Scientist: An arginine sits in a glycine-rich loop of our target, a bacterial protein-tyrosine-phosphatase. How does the binder meet it?

The target sequence is MVKSYHRLVEDRIYFGGANDVEQMVNDEGIEVVVDLREEAEHCASTSQAVKWIKIPLGDHAEEPEPELFHSAIQEVVKAYREGKRVAFHCGGGRGRTGAVAVGTLKELGLAKTLEEAEQQAKAIRPTIAVKPNQWASLKAIYDRHS

The starting minibinder is NELVDLLEADLIQIREYLADNKGTLARFQEKVATGENRSPAMLALVVGYKAFVPELEVAVVEAKARFEREKRKAQ

This is the structural model for those sequences.
């Protein structure tokens, strides 16, 4: 079976587009869905057992959204550290999803830089394409001088 | 063929993504041209999108090539 979603970390963190959510929940046993779409009115899975967490990121934001991206990354990492299987997604699984994948790898220490994290994420899911404003949000979170 | 169908859906989606981001670039350029938004942040976004759109054009070409290659193999 060819799948259009991907495994980011172990058998515990998955990512893709909205059309992948039902399959991720059913086939990977996802317990937490982090939904990155401000436009969503409900979870893309019909499962009543899944915890739906909506982080309302804009797809065409004119300013960086670092607080929202950081919240999304923190929800993914929290679920992972609690031993839960978590999936995150946006509409197409390219922009907002790509940015959260990059941030998740950085937050977990699996990449030393955002650029390395992006290379790792693209090696797993070649279709990610982080928009300039989304990239600016990641830099505001992780590339600040400490 | 599951792979061919998936690659076709991917091609459609990346084409839509390209078109959407071209529209976003045009909208941001218009805001700069009219003076509605000439902040340093907006100017940086315009620069970023001018580089991003060609990257998406390459991604479309690559997605089309993958689809056509797999479709030929299924024939």
């Amino acid at each position: 079976m060819v799948k259009s979603y991907h495994r980011l970390v172990e058998d515990r963190i998955y990512f893709g587009g909205a059309n992948d959510v039902e399959q991720m929940v059913n086939d990977e046993g996802i317990e937490v869905v982090v939904d990155l779409r401000e436009e969503a009115e409900h979870c893309a899975s019909t499962s009543q057992a899944v915890k739906w967490i909506k982080i309302p990121l804009g797809d065409h934001a004119e300013e960086p959204e670092p607080e929202l991206f950081h919240s999304a990354i923190q929800e993914v990492v929290k679920a992972y550290r609690e031993g839960k299987r978590v999936a995150f997604h946006c509409g197409g699984g390219r922009g907002r999803t790509g940015a959260v994948a990059v941030g998740t790898l950085k937050e977990l220490g699996l990449a030393k830089t955002l650029e390395e994290a992006e290379q790792q994420a693209k090696a797993i899911r070649p279709t990610i394409a982080v928009k300039p404003n989304q990239w600016a949000s990641l830099k505001a979170i992780y590339d600040r001088h400490s | 063929n599951e792979l061919v169908d998936l690659l076709e859906a991917d091609l459609i989606q990346i084409r839509e993504y390209l078109a959407d981001n071209k529209g976003t670039l045009a909208r941001f350029q218009e805001k700069v041209a009219t003076g509605e938004n000439r902040s340093p942040a907006m100017l940086a976004l315009v620069v970023g999108y001018k580089a991003f759109v060609p990257e998406l054009e390459v991604a479309v070409v690559e997605a089309k090539a993958r689809f056509e290659r797999e479709k030929r193999k299924a024939q």

Colleague: The binder's first helix runs past that arginine, Arg94, and reaches from the target's Met1 and Val2 to its His60 and Glu62. The second helix covers the target's Ala129 to Asn133. All structures and binding effects here come from a computer model, not from measurement.

Scientist: The first step gives the binder valine in place of Ile14 and methionine in place of Leu45. What happens?

Colleague: Predicted binding is stronger, and this becomes the current lead. Val14 rests against the target's Arg94, as isoleucine did. Met45 keeps the target's Pro132 and Asn133, but both it and the binder's Met42 lose touch with the target's Glu62. These contacts don't explain the gain.

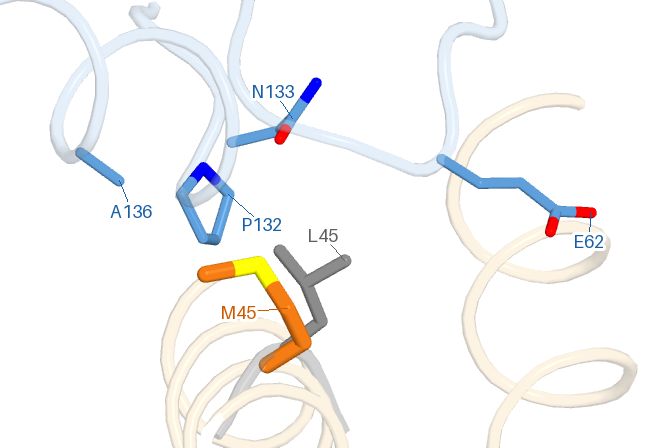
Methionine in place of Leu45 near Glu62, Pro132 and Asn133, with the old side chain gray, the new one orange and target residues blue. Only one of the repeated predictions is pictured each time, with dashes for its possible hydrogen bonds; the description keeps to bonds found in a majority of the models.

Scientist: What about methionine in place of Glu2 and tryptophan in place of Tyr17?

Colleague: The model predicts much weaker binding, so neither is kept. Glu2 lay against the target's Met1 and Val2, hydrogen-bonding to the Val2 backbone, while methionine finds no lasting partner. Trp17 still lies among the target's Arg94, Ala129 and Lys131 and adds Gly95, but loses tyrosine's hydrogen bond to the Ala129 backbone. Either loss could matter.

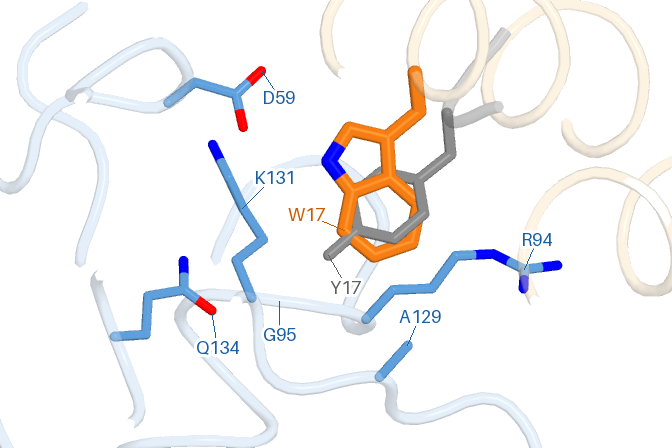
Tryptophan in place of Tyr17, with the target's Arg94, Gly95, Ala129 and Lys131.

Scientist: And serine in place of Asn21, with histidine in place of Phe28?

Colleague: That pair strengthens predicted binding and joins the current lead. Position 21 only grazes the target's Lys131 either way. His28 keeps a ring against the target's Glu62 and adds a backbone hydrogen bond there, which phenylalanine's ring cannot make. Elsewhere, the binder's Tyr17 gains a hydrogen bond to the Gly95 backbone, and its Asp20 bonds to His60 and forms a salt bridge with Lys131. The added polar contacts plausibly help, though neither replacement can be credited alone.

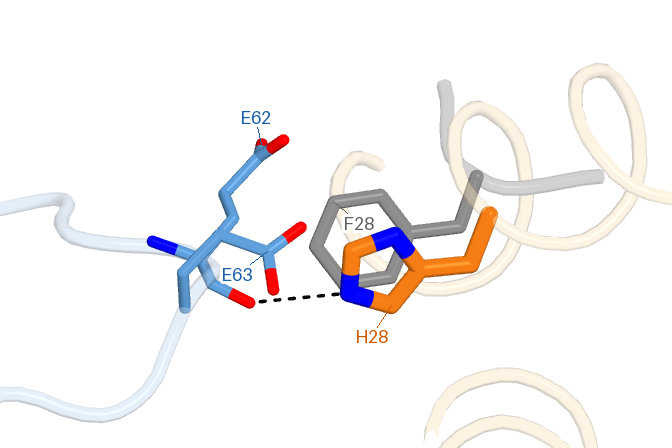
Histidine in place of Phe28 beside the target's Glu62 and Glu63.

Scientist: What follows from valine in place of Glu2 and isoleucine in place of Leu3?

Colleague: Predicted binding is about the same, and the current lead stands. The new valine touches the target's Val2 but gives up Met1 and the backbone hydrogen bond. Ile3 brushes Val2 as lightly as leucine did. Glutamate's hydrogen bond therefore seems dispensable, at least in this pairing.

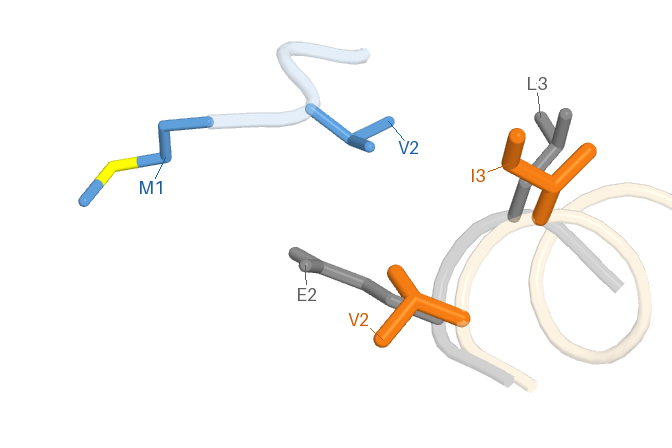
Valine in place of Glu2 and isoleucine in place of Leu3, by the target's Met1 and Val2.

Scientist: Suppose we put arginine in place of Tyr17 and isoleucine in place of Phe52?

Colleague: Binding is predicted to be far weaker, and both are dropped. The model cannot place this binder reliably, so there are no new contacts to read. The old rings together covered the target's Arg94 and Ala129 to Pro132. Losing both may remove the core of the interface, and a positive charge between Arg94 and Lys131 may add repulsion.

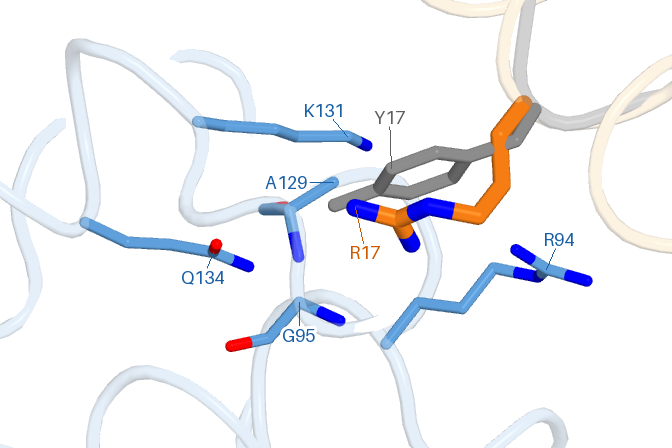
Arginine in place of Tyr17, laid onto the earlier design's pose, near the target's Arg94, Ala129 and Lys131.

Scientist: How about tyrosine in place of Asp10 and glutamate in place of Val14?

Colleague: Predicted binding weakens sharply, so the current lead stays. Asp10 held the target's Arg94 through a salt bridge and a backbone hydrogen bond, whereas Tyr10 leans on Thr127. Glu14 makes its own salt bridge to Arg94, at the expense of valine's nonpolar contact. Apparently, supplying the charge from another position does not replace the original arrangement.

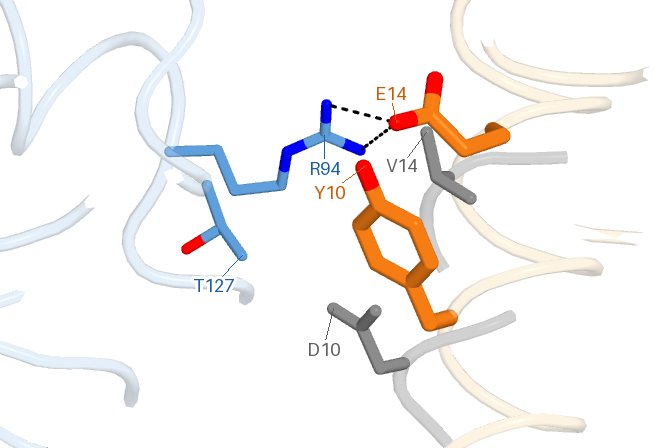
Tyrosine in place of Asp10 and glutamate in place of Val14, with the target's Arg94 and Thr127.

Scientist: Next is valine in place of Glu2 again, now with tyrosine in place of Phe52.

Colleague: Much weaker binding is predicted, and the pair is set aside. Phe52 spanned the target's Ala129, Val130, Lys131 and Pro132, but tyrosine retains only Lys131 and Pro132. The valine makes no stable contact, and the binder's Asp10 and Tyr17 lose their hydrogen bonds to Arg94 and Gly95. Since this valine was tolerated earlier, suspicion falls on tyrosine's added hydroxyl.

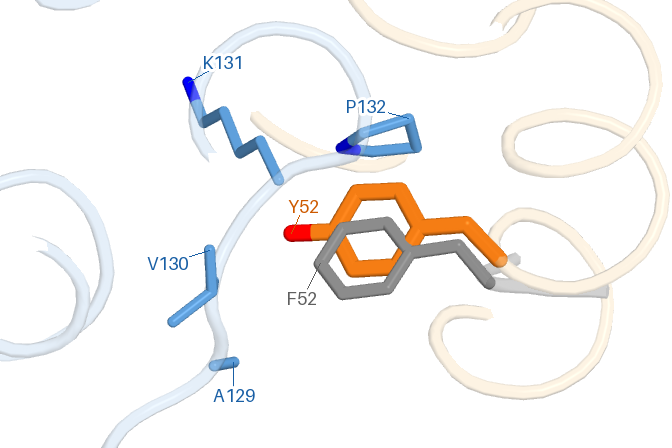
Tyrosine in place of Phe52 against the target's Ala129 to Pro132.

Scientist: What do glutamate in place of Leu6 and leucine in place of Met45 do?

Colleague: They leave predicted binding essentially unchanged and are not carried forward. Glu6 still meets the target's Val2, and Leu45 covers Pro132 and Asn133 as methionine did, although the binder's Val14 slips off Arg94. Either flexible methionine or branched leucine seems to serve at 45.

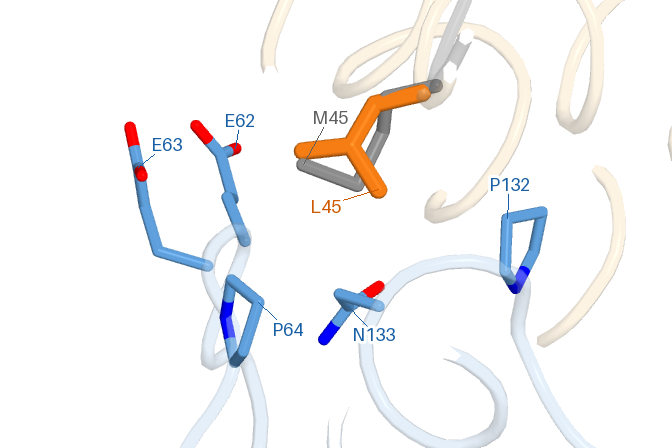
Leucine in place of Met45, with the target's Glu62, Pro132 and Asn133.

Scientist: And isoleucine in place of Val14, with lysine in place of Leu43?

Colleague: Predicted binding holds level, so the current lead remains. Both branched residues at 14 lie against the target's Arg94, and neither residue at 43 engages the target consistently. With each original residue now restored without an evident cost, the first step's gain is hard to assign to either replacement.

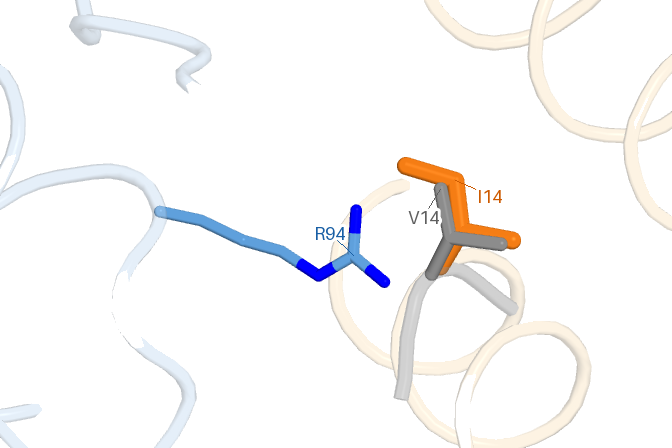
Isoleucine in place of Val14 next to the target's Arg94.

Scientist: Take isoleucine in place of Tyr17 and lysine in place of Arg27.

Colleague: The prediction is far weaker binding, and neither stays. Lys27 preserves arginine's contact and salt bridge with the target's Glu62. Ile17, however, touches only Arg94, losing Ala129, Lys131 and the hydrogen bonds to the Gly95 and Ala129 backbone. The binder's Asp10, Val14 and Thr24 also lose interactions. The shorter side chain at 17, with no hydroxyl, is the likelier cause.

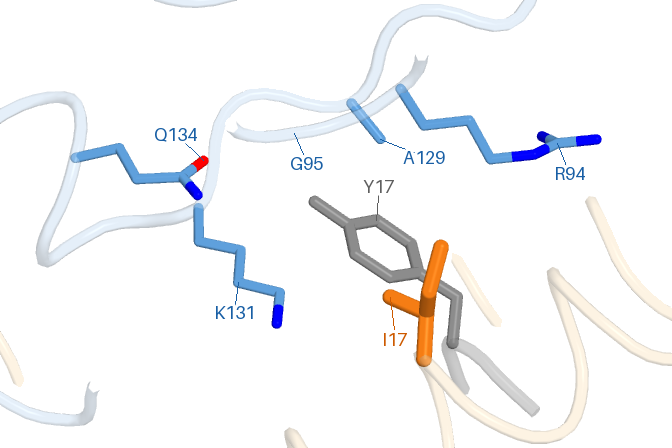
Isoleucine in place of Tyr17, with the target's Arg94, Gly95, Ala129 and Lys131.

Scientist: What of leucine in place of Tyr17 and alanine in place of Tyr49?

Colleague: This variant's predicted binding is much weaker, and it is discarded. Leu17 reaches only the target's Lys131. Tyr49 lay against the target's Pro132 and hydrogen-bonded to Asn133, while alanine scarcely reaches the proline. Aromatic rings pair well with proline, so both replacements may contribute.

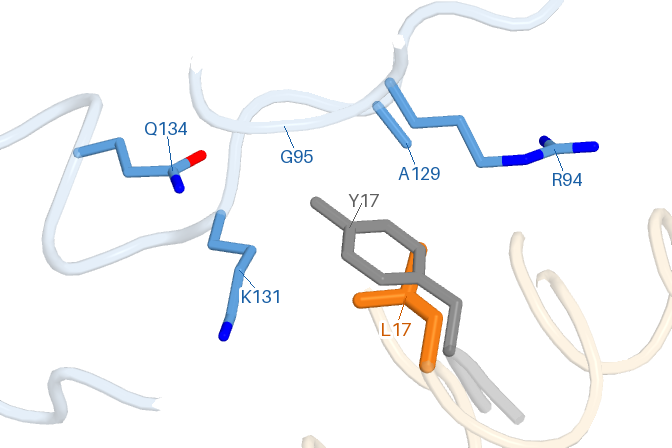
Leucine in place of Tyr17 near the target's Arg94, Ala129 and Lys131.

Scientist: Now phenylalanine in place of Leu3 and serine in place of Gln13?

Colleague: There is no real shift in predicted binding, and the current lead is retained. Phe3 makes fuller contact with the target's Val2 than leucine did. Ser13 hydrogen-bonds to the target's Arg94, where glutamine only skirted Gly92 and Arg94. Extra contacts need not bring a gain, perhaps because they compete with water.

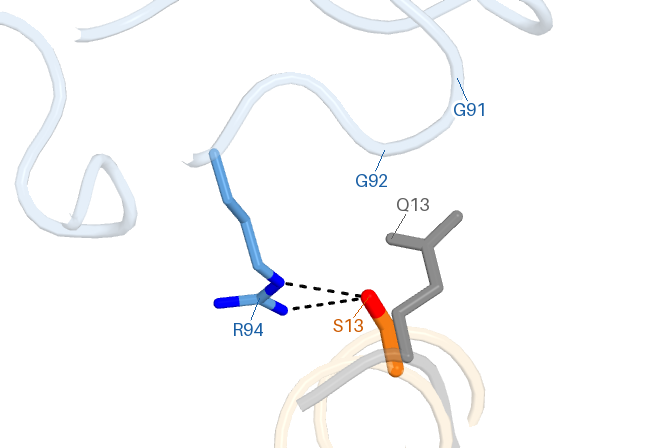
Serine in place of Gln13 beside the target's Gly92 and Arg94.

Scientist: How does leucine in place of Asp20 fare with histidine in place of Phe52?

Colleague: Predicted binding comes out far weaker, so both are left behind. Leu20 touches the target's His60 but cannot reproduce aspartate's hydrogen bond to it or the salt bridge to Lys131. His52, smaller and more polar than phenylalanine, loses the target's Val130. The binder's Tyr17, Arg27 and Lys31 shed interactions too. Either replacement could be responsible.

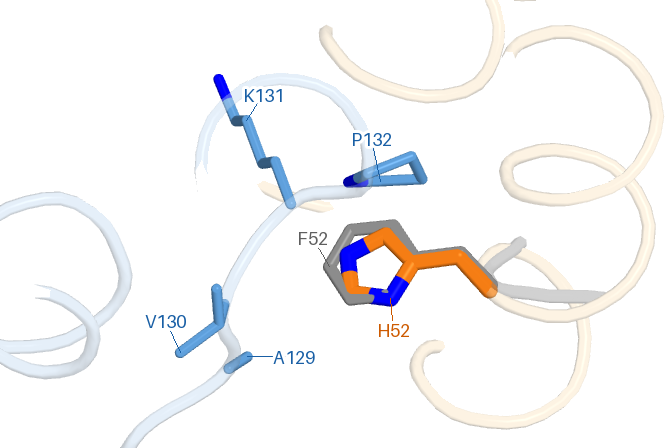
Histidine in place of Phe52, with the target's Ala129 to Pro132.

Scientist: And threonine in place of Leu6, with glycine in place of His28?

Colleague: Predicted binding is weaker, and the pair is not adopted. Thr6 keeps leucine's contact with the target's Val2. Gly28 forfeits histidine's contact and hydrogen bond with the target's Glu62, while the binder's Arg27 loosens against Glu62 and its Lys31 loses a salt bridge to Glu63. Glycine, which also tends to destabilize helices, is the more plausible cause.

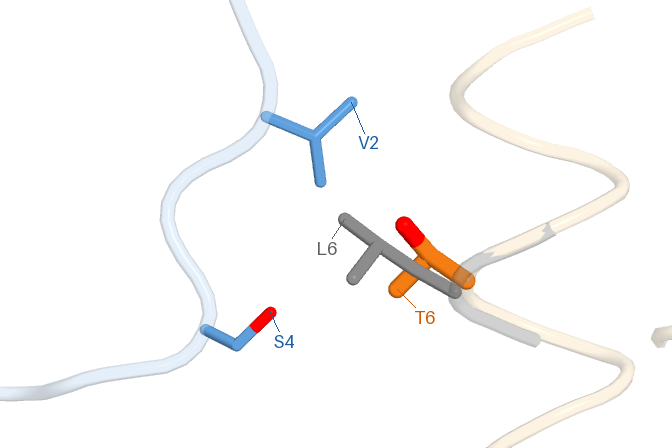
Threonine in place of Leu6 near the target's Val2 and Ser4.

Scientist: Consider leucine in place of Glu2 with tyrosine in place of Phe52.

Colleague: They weaken predicted binding greatly, and the current lead is unchanged. Leu2 lets go of the target's Met1 and Val2. Tyr52 keeps the target's Ala129, Lys131 and Pro132 but misses Val130. Again the binder's Asp10 and Tyr17 lose hydrogen bonds to Arg94 and Gly95, hinting at a disturbance beyond the replaced residues.

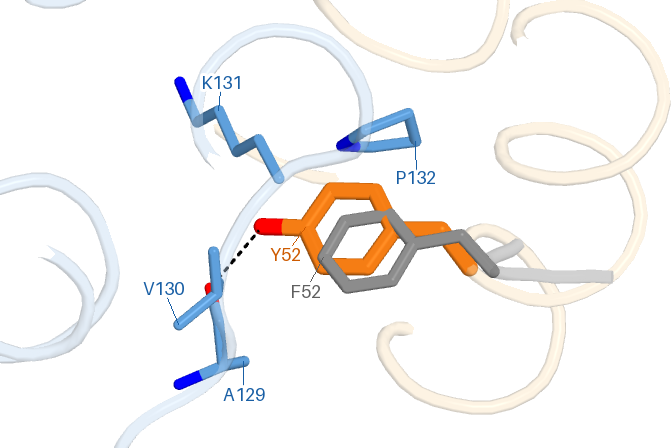
Tyrosine in place of Phe52 alongside the target's Ala129, Val130, Lys131 and Pro132.

Scientist: What comes of proline in place of Glu2 and asparagine in place of Leu56?

Colleague: Much weaker predicted binding, so neither is taken up. Pro2 loses glutamate's hold on the target's Met1 and Val2, and Asn56 loses leucine's faint contact with Ala129. Those losses alone hardly explain so large a drop. Leu56 might also support the binder's own fold, but that is conjecture.

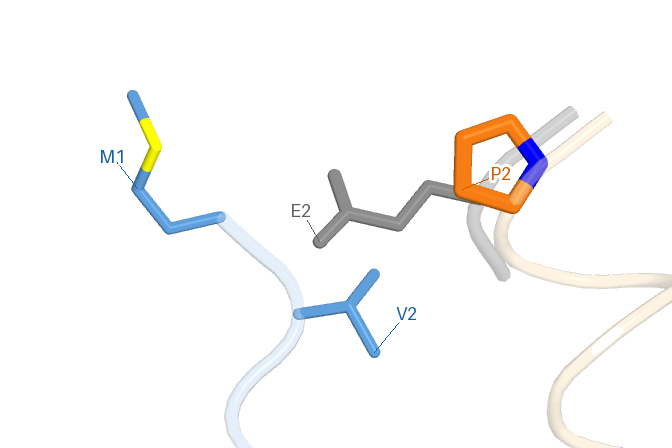
Proline in place of Glu2 by the target's Met1 and Val2.

Scientist: And aspartate in place of Glu2, with tyrosine in place of Phe52?

Colleague: Predicted binding is far weaker, and the current lead holds. The shorter Asp2 only brushes the target's Met1. Tyr52 keeps all of phenylalanine's partners and hydrogen-bonds to the Ala129 backbone, but the binder's Tyr17 loses its own bond and contact there, as if the tyrosines compete. The binder's Asp10 also loses its hydrogen bond to Arg94, and its Arg66 comes near that like charge. Tyr52 fares poorly in every pairing, though it never appears without a replacement at 2.

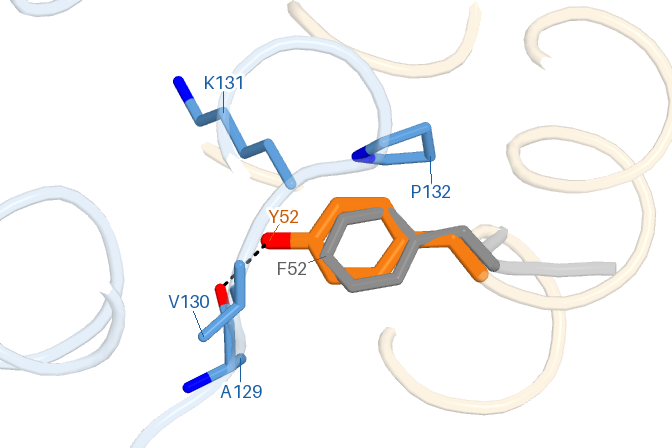
Tyrosine in place of Phe52, drawn with the target's Ala129 through Pro132.

Scientist: Which design is best overall?

Colleague: The one from the third step, carrying Val14, Ser21, His28 and Met45. Its interface is confidently modelled, and its predicted binding is far stronger than the starting design's.

Its sequence is NELVDLLEADLIQVREYLADSKGTLARHQEKVATGENRSPAMLAMVVGYKAFVPELEVAVVEAKARFEREKRKAQ

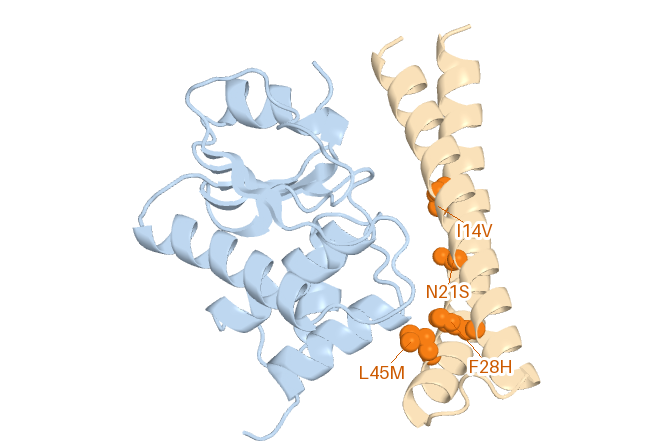
The whole final complex, with the target pale blue, the binder pale orange and side chains that differ from the start as orange spheres.

Scientist: So what does this target want from a binder?

Colleague: The predictions favor a pair of aromatic residues at the center, bearing in mind that every replacement came with a partner. The binder's Tyr17 lies between the target's Arg94 and Lys131 and hydrogen-bonds to the Gly95 and Ala129 backbone, while Phe52 offers a nonpolar ring to Ala129 through Pro132. Beside them, Tyr49 and methionine or leucine at 45 cover Pro132 and Asn133.

Around that core, they favor matched polar groups. The binder's Asp10 meets Arg94, with valine or isoleucine at 14 alongside, and Asp20 meets His60 and Lys131. Thr24, Arg27, His28 and Lys31 face the target's acidic Glu62 and Glu63. Binder positions 3, 6, 13 and 43 look more permissive, while glutamate is the safest choice at 2.

They argue against replacing Tyr17, even with tryptophan, and against a polar ring or isoleucine at 52. Designs that give up the aspartates at 10 or 20, or strip the side chain at 28 or 49, are also predicted to bind more weakly.